# Fitting a nanobody to an FeS cluster biogenesis protein

An arginine stands on a β-strand of the target, offering a binder both a positive charge and a long stalk to lean against. The target is an FeS cluster biogenesis domain-containing protein from Bacillaceae, and the binder is a 121-residue nanobody. Every structure and binding effect described here is computed, not measured.

Target sequence: MKLEISQEAAQWYKEELELQANQSLRLFVRYGGVGGLQPGFSLAVKPEQPKEPLTQTSKEEITFYIEEEDSWYFDGHDLTVKYDASLDEPSFDYNETA

Starting nanobody: QVQLQESGGGLVQPGGSLRLSCAASGRTYSIVEGSWFRQAPGKEREFVAVAFWSLGITFYADSVQGRFTVSRDDAKNTVYLQMNSLKPEDTAVYYCAIIVRLRSGIFIEYWGQGTQVTVSS

Predicted starting complex, target first:
Amino acid sequence: MKLEISQEAAQWYKEELELQANQSLRLFVRYGGVGGLQPGFSLAVKPEQPKEPLTQTSKEEITFYIEEEDSWYFDGHDLTVKYDASLDEPSFDYNETA
Amino acid sequence: QVQLQESGGGLVQPGGSLRLSCAASGRTYSIVEGSWFRQAPGKEREFVAVAFWSLGITFYADSVQGRFTVSRDDAKNTVYLQMNSLKPEDTAVYYCAIIVRLRSGIFIEYWGQGTQVTVSS
Repeated sequence: MKLEISQEAAQWYKEELELQANQSLRLFVRYGGVGGLQPGFSLAVKPEQPKEPLTQTSKEEITFYIEEEDSWYFDGHDLTVKYDASLDEPSFDYNETA
Repeated sequence: QVQLQESGGGLVQPGGSLRLSCAASGRTYSIVEGSWFRQAPGKEREFVAVAFWSLGITFYADSVQGRFTVSRDDAKNTVYLQMNSLKPEDTAVYYCAIIVRLRSGIFIEYWGQGTQVTVSS
């Protein structure tokens, strides 16, 4: 499973959450929601230090990562975090791993 | 940006009650989940309660079940924790967390700074 994030999306999270350099932002699976990769679950974001990261990427001096315990959610997909300029918000693209 | 304001903490006698408030301000997005955690001195932060607003479901830690109630005011983007029959072991800093759904469909978790609750005879 591969995690990518655009510079614009990373900057947005850094400003929104007032993150400092070298802080970490976890993408984690929550119960509830629609439109996510699996029914009844969705992906959320919070500042948190890594424990057992499955995958990570750094942008804007912030580490973005997914924990091993959430690997089941992505089952054969990669995640690209993009920036939607019309909404001035990040967006998630799930892509099947080749 | 979303900012959380916690209030309602303080000193109370055993058997007393307090109501904690967690008000979200800033961008007007949908709050889909509200939760409470607590941390006593020298201990790890522990779960207290969660309300899943979109699902209409609440859960409580066994230690507070029947004594604490999570509620909300949808119009004010505020989550509450009603704490009844308080005990000295409920003494802790209480933290509110909320999850907000943005217009793009992504979710972000925000945390308050905590409010002290002290139960002392």

Numbering runs sequentially along each chain rather than following an antibody scheme. The arginine is target R30, initially paired with binder E33. The nanobody's CDR3 loop makes most of the contacts, reaching the target's helix at W12–L17 and its strands around V45 and E89. Each trial modifies the template, meaning the best design so far.

## R103L

Problem: Would R103L in CDR3 likely compromise the binder's hold?

Solution: Unlikely; the predicted hold stays about the same. Leucine gives up a salt bridge to target E89 and contact with L87, but keeps the backbone hydrogen bond to E89. The charge appears dispensable, and the template is unchanged.

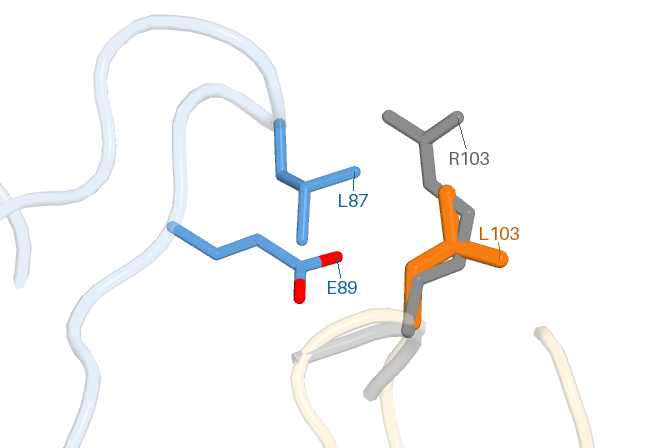
R103L beside target L87 and E89, with the old side chain gray, the new one orange and target residues blue. Dashes in these pictures mark polar contacts in a single prediction; the text goes by what most predictions agree on, which may be fewer bonds.

## F107Y

Problem: Any binding penalty from F107Y in CDR3?

Solution: None predicted, and no bonus either. Both rings rest against target R30, S42 and A44. Tyrosine also touches target G33 and hydrogen-bonds to the V34 backbone, without evident benefit. The template keeps phenylalanine.

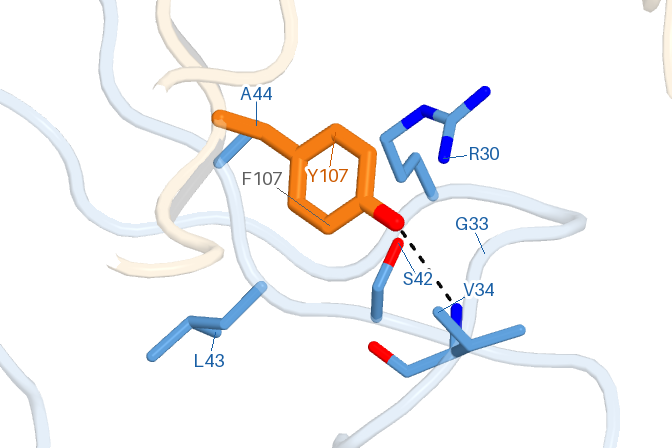
F107Y among target R30, G33, V34, S42 and A44.

## S104N/I106L/F107T

Problem: Might this CDR3 variant be expected to bind more poorly?

Solution: Yes, far poorer binding is expected. Binder 104 loses its side-chain hydrogen bond to target E89, 106 leaves Y13, and the small threonine at 107 no longer reaches S42 or A44. Any of these could matter, and none of the substitutions is kept.

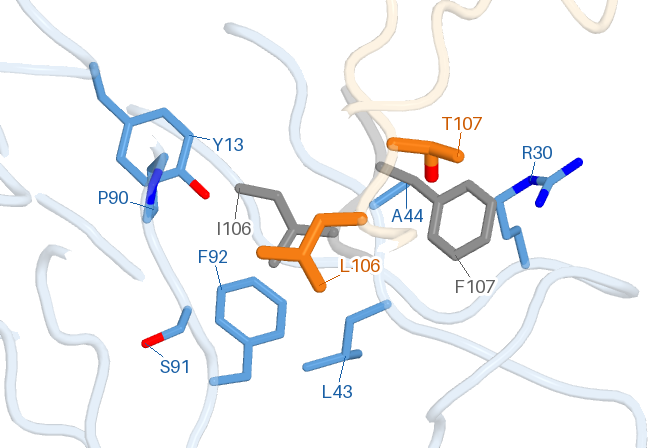
F107T and I106L with target Y13, R30, A44 and P90–F92.

## Y110S

Problem: Would Y110S, at the end of CDR3, likely loosen the hold?

Solution: Yes, the predicted hold is much weaker. Tyrosine hydrogen-bonds to target E16 and lies against L17, while serine makes no lasting contact. Binder Q1 also lets go of that helix, suggesting that tyrosine anchors this edge. It stays.

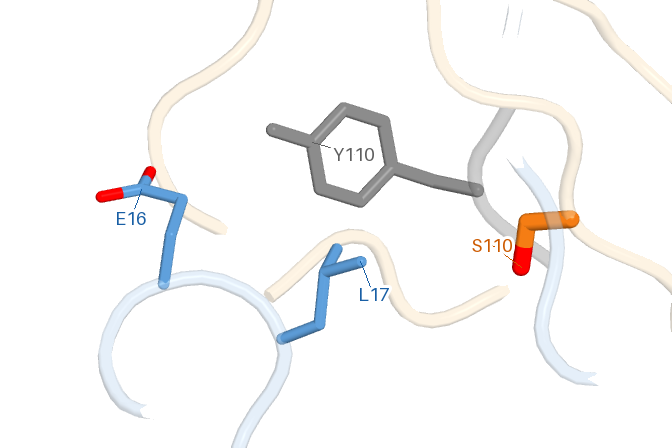
Y110S beside target E16 and L17.

## R103F

Problem: Any binding penalty from R103F?

Solution: Neither penalty nor bonus is predicted. Phenylalanine trades the salt bridge with target E89 for packing and preserves the backbone hydrogen bond, again suggesting a tolerant position. The template stands.

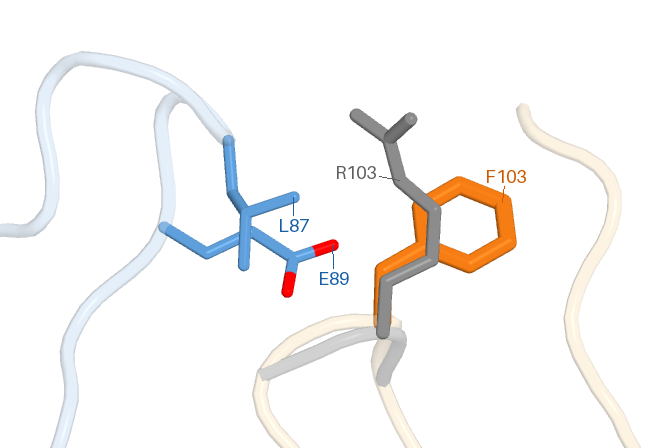
R103F near target L87 and E89.

## Y29P/L102V/S104T

Problem: Might Y29P/L102V/S104T bind more poorly?

Solution: No; predicted binding is similar. Binder Y29 in CDR1 only grazes the target, so proline has little contact to lose. Valine retains target W12 but not E89, while threonine preserves both hydrogen bonds to E89. Nothing carries forward.

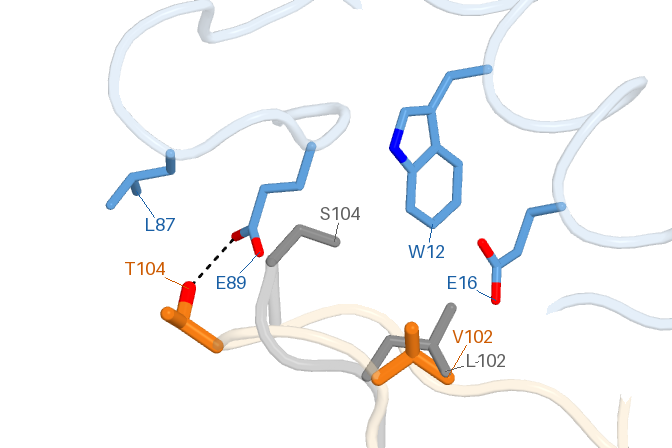
S104T and L102V near target W12 and E89, with the old binder laid onto the new pose.

## L102G/S104Q/F107V

Problem: Would L102G/S104Q/F107V likely compromise the hold?

Solution: Yes, severely, according to the prediction. The original CDR3 residues engage target W12, E89 and the R30 patch. The variant cannot be placed reliably, so its contacts offer no explanation, and it is dropped.

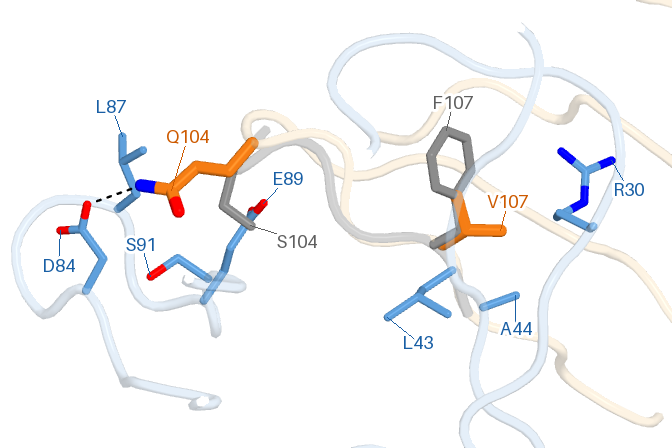
F107V and S104Q with target R30, A44, E89 and S91.

## V32L

Problem: Any binding penalty from V32L in CDR1?

Solution: Yes, a predicted penalty. Either side chain merely brushes target R30, but binder R27 loses target E16, and binder I108 loses target Y13 and L17. The extra bulk may shift the nanobody's seating. Valine remains.

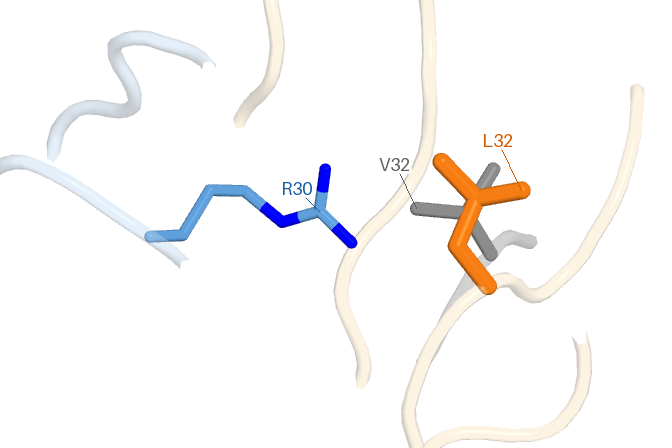
V32L beside target R30.

## F107E

Problem: Might the F107E variant bind more poorly?

Solution: No; it is predicted to bind better. Where the ring only packs, glutamate forms a salt bridge with target R30 and a hydrogen bond with S42, keeping the A44 contact and backbone pairing with V45. Binder R101 also gains a hydrogen bond to the target's V34 backbone. A carboxylate seems to suit this charged, polar patch better than a ring, and F107E enters the template.

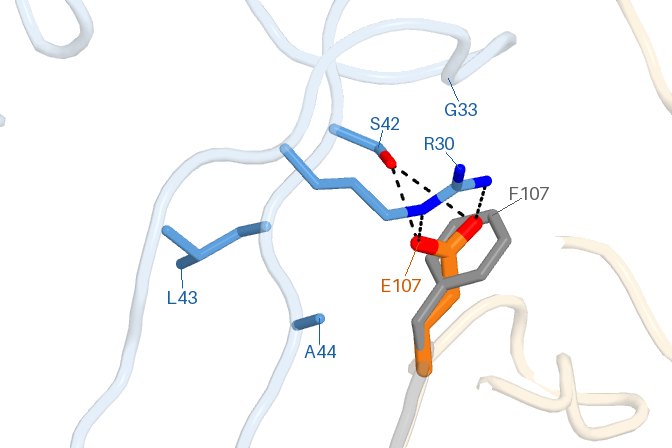
F107E among target R30, S42 and A44.

## V32S/L55F/L102V

Problem: Would V32S/L55F/L102V likely weaken the hold?

Solution: Yes, a large loss is predicted. The smaller residues at binder 32 and 102 now only skim target R30 and W12, respectively, while phenylalanine in CDR2 maintains contact with target Y31 and G32. Lost packing is a plausible cause, though no substitution is isolated. The template holds.

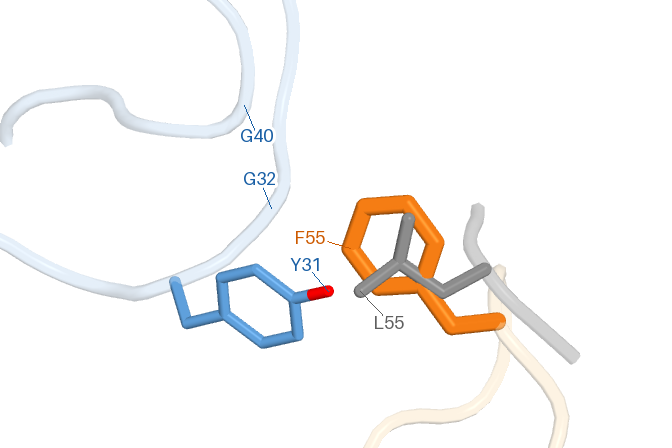
L55F beside target Y31, G32 and G40.

## Y29L/L55F/S104T

Problem: Any binding penalty from Y29L/L55F/S104T?

Solution: None is expected, nor any bonus. Binder 29 has no stable contact either way, phenylalanine adds target G40, and threonine keeps serine's hydrogen bonds while touching more surface, including target D84 and L87. Extra contact need not help, and the template is unchanged.

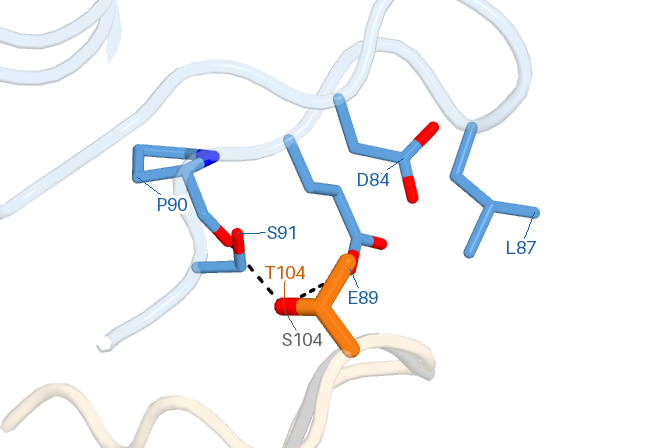
S104T among target D84, L87 and E89–S91.

## F52L

Problem: Might F52L in CDR2 make binding poorer?

Solution: No; similar binding is expected. Leucine leans on target Y31 just as phenylalanine does, so the ring seems optional. With no gain, the template keeps F52.

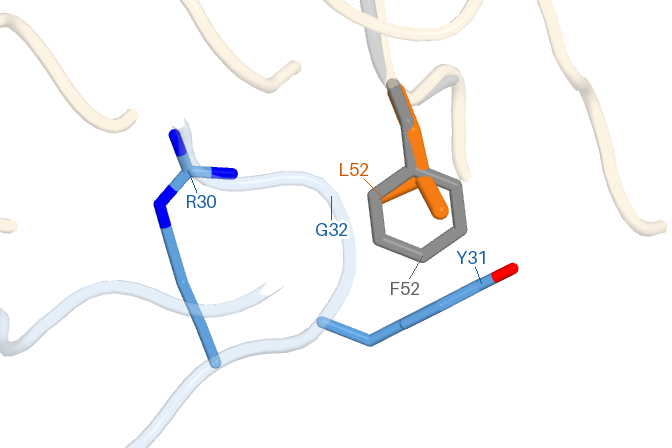
F52L near target R30, Y31 and G32.

## I106L

Problem: Would I106L alone likely compromise the hold?

Solution: Yes, the predicted hold weakens. Isoleucine nestles among target W12, Y13, P90, S91 and F92, and leucine loses S91. The two are equal in size, so the branching pattern probably matters. Isoleucine stays.

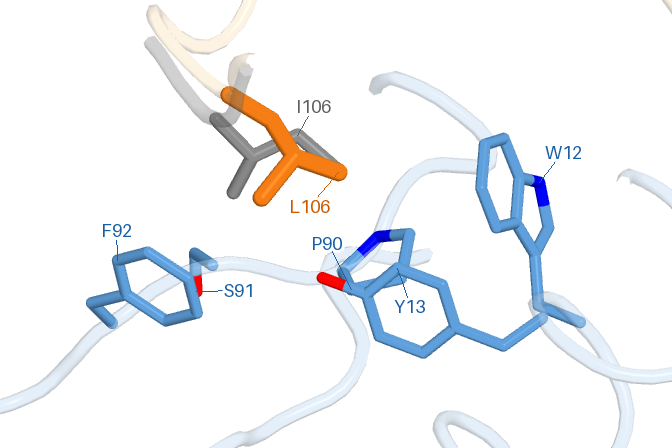
I106L among target W12, Y13 and P90–F92.

## R101W

Problem: Any binding penalty from R101W in CDR3?

Solution: Yes, a penalty is predicted. Arginine hydrogen-bonds to the backbone of target V34, whereas tryptophan finds no steady partner. The rigid ring may fit poorly here, and it is not adopted.

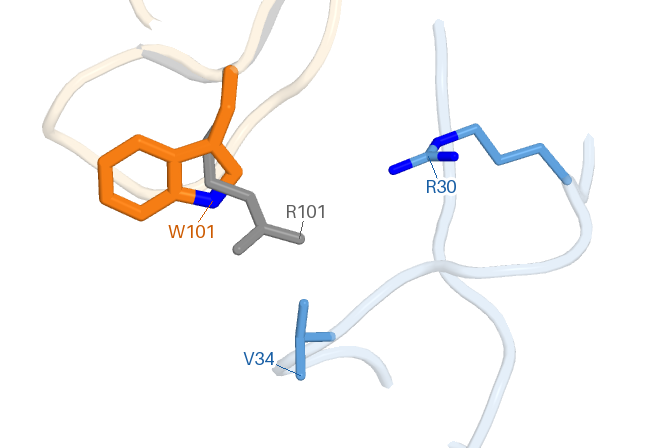
R101W near target R30 and V34.

## S54D/L55I/R103L

Problem: Might S54D/L55I/R103L bind more poorly?

Solution: No; better binding is expected. In CDR2, aspartate replaces a hydrogen bond to the target's G32 backbone with a salt bridge to R30 and packing against V34. Binder 55 and 103 keep their partners, while binder R101 loses its bond to target V34, which is apparently not essential. The new charge pair is a plausible cause, but it is not tested alone. All three substitutions join the template.

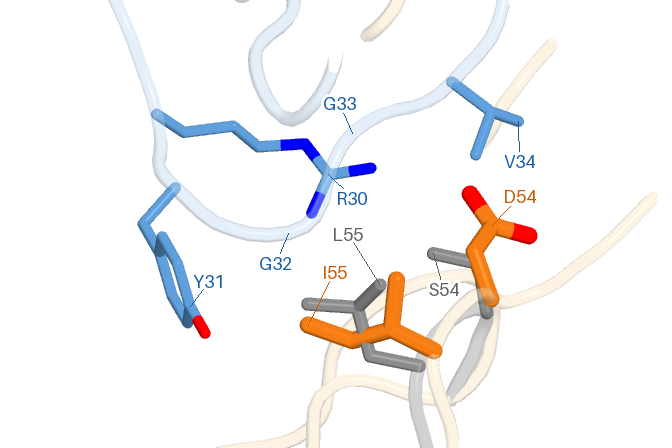
S54D and L55I along target R30–V34.

## I108Y

Problem: Would I108Y in CDR3 likely loosen the hold?

Solution: Yes, the predicted hold falls sharply. Isoleucine fits against target W12, Y13 and L17. Tyrosine gains target V45 and a hydrogen bond to E16 but loses Y13, suggesting that it is too large for this hydrophobic spot. Isoleucine remains.

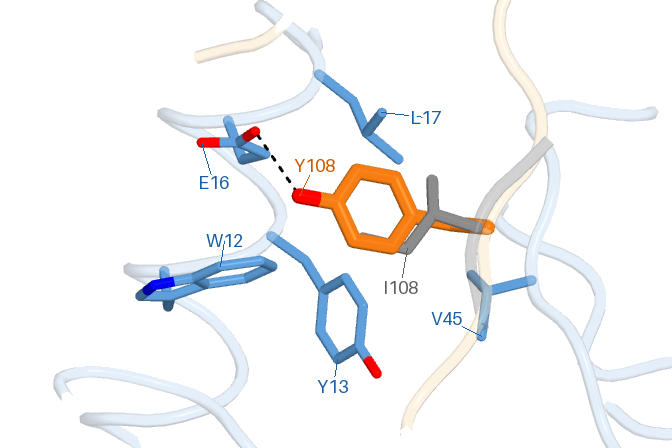
I108Y among target W12, Y13, E16, L17 and V45.

## D54T/I55K/E107M

Problem: Any binding penalty from D54T/I55K/E107M?

Solution: Yes, a large one is predicted. Binder 54 and 107 both lose their salt bridges to target R30. Methionine still packs there, but threonine and lysine make no lasting contact, and binder F52 leaves target Y31. Lost charge pairing and lost CDR2 packing may both contribute. The variant is dropped.

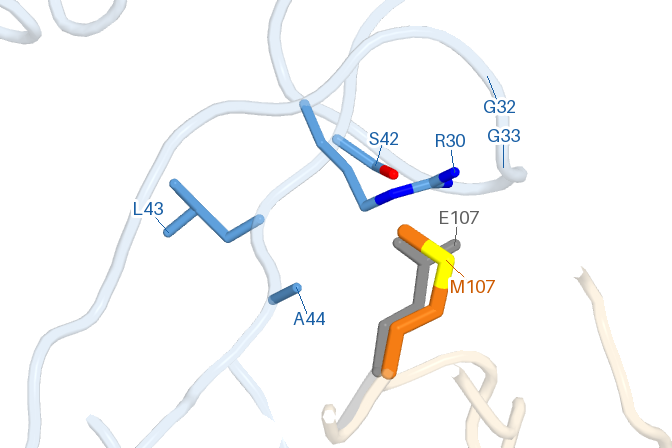
E107M among target R30, G33, S42 and A44.

## The resulting design

The best design carries S54D/L55I/R103L/F107E. It is predicted to bind far better than the starting nanobody, with a confidently modelled interface.

Final sequence: QVQLQESGGGLVQPGGSLRLSCAASGRTYSIVEGSWFRQAPGKEREFVAVAFWDIGITFYADSVQGRFTVSRDDAKNTVYLQMNSLKPEDTAVYYCAIIVRLLSGIEIEYWGQGTQVTVSS

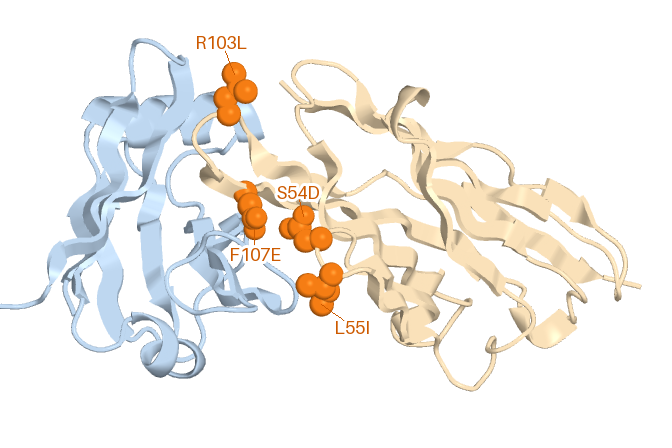
The final complex, with the target pale blue, the binder pale orange and side chains that differ from the start as orange spheres.

## What this target wants

The predictions favor acidic side chains around target R30. Binder E33 is joined there by E107, which helps on its own, and D54, which arrives as part of a favorable group.

They also favor closely fitted hydrophobic residues against the target's helix: isoleucine at binder 106 and 108, and tyrosine at 110. Serine or threonine at 104 supplies a hydrogen bond to target E89, and nonpolar residues at binder 52 and 55 cover target Y31. Binder 103 accepts varied side chains, probably because its backbone makes the lasting bond.

The changes to avoid, on these predictions, are rebranching binder 106, enlarging 32 or 108, shrinking 110, placing tryptophan at 101, and combinations that strip away CDR3 packing or the acids around target R30.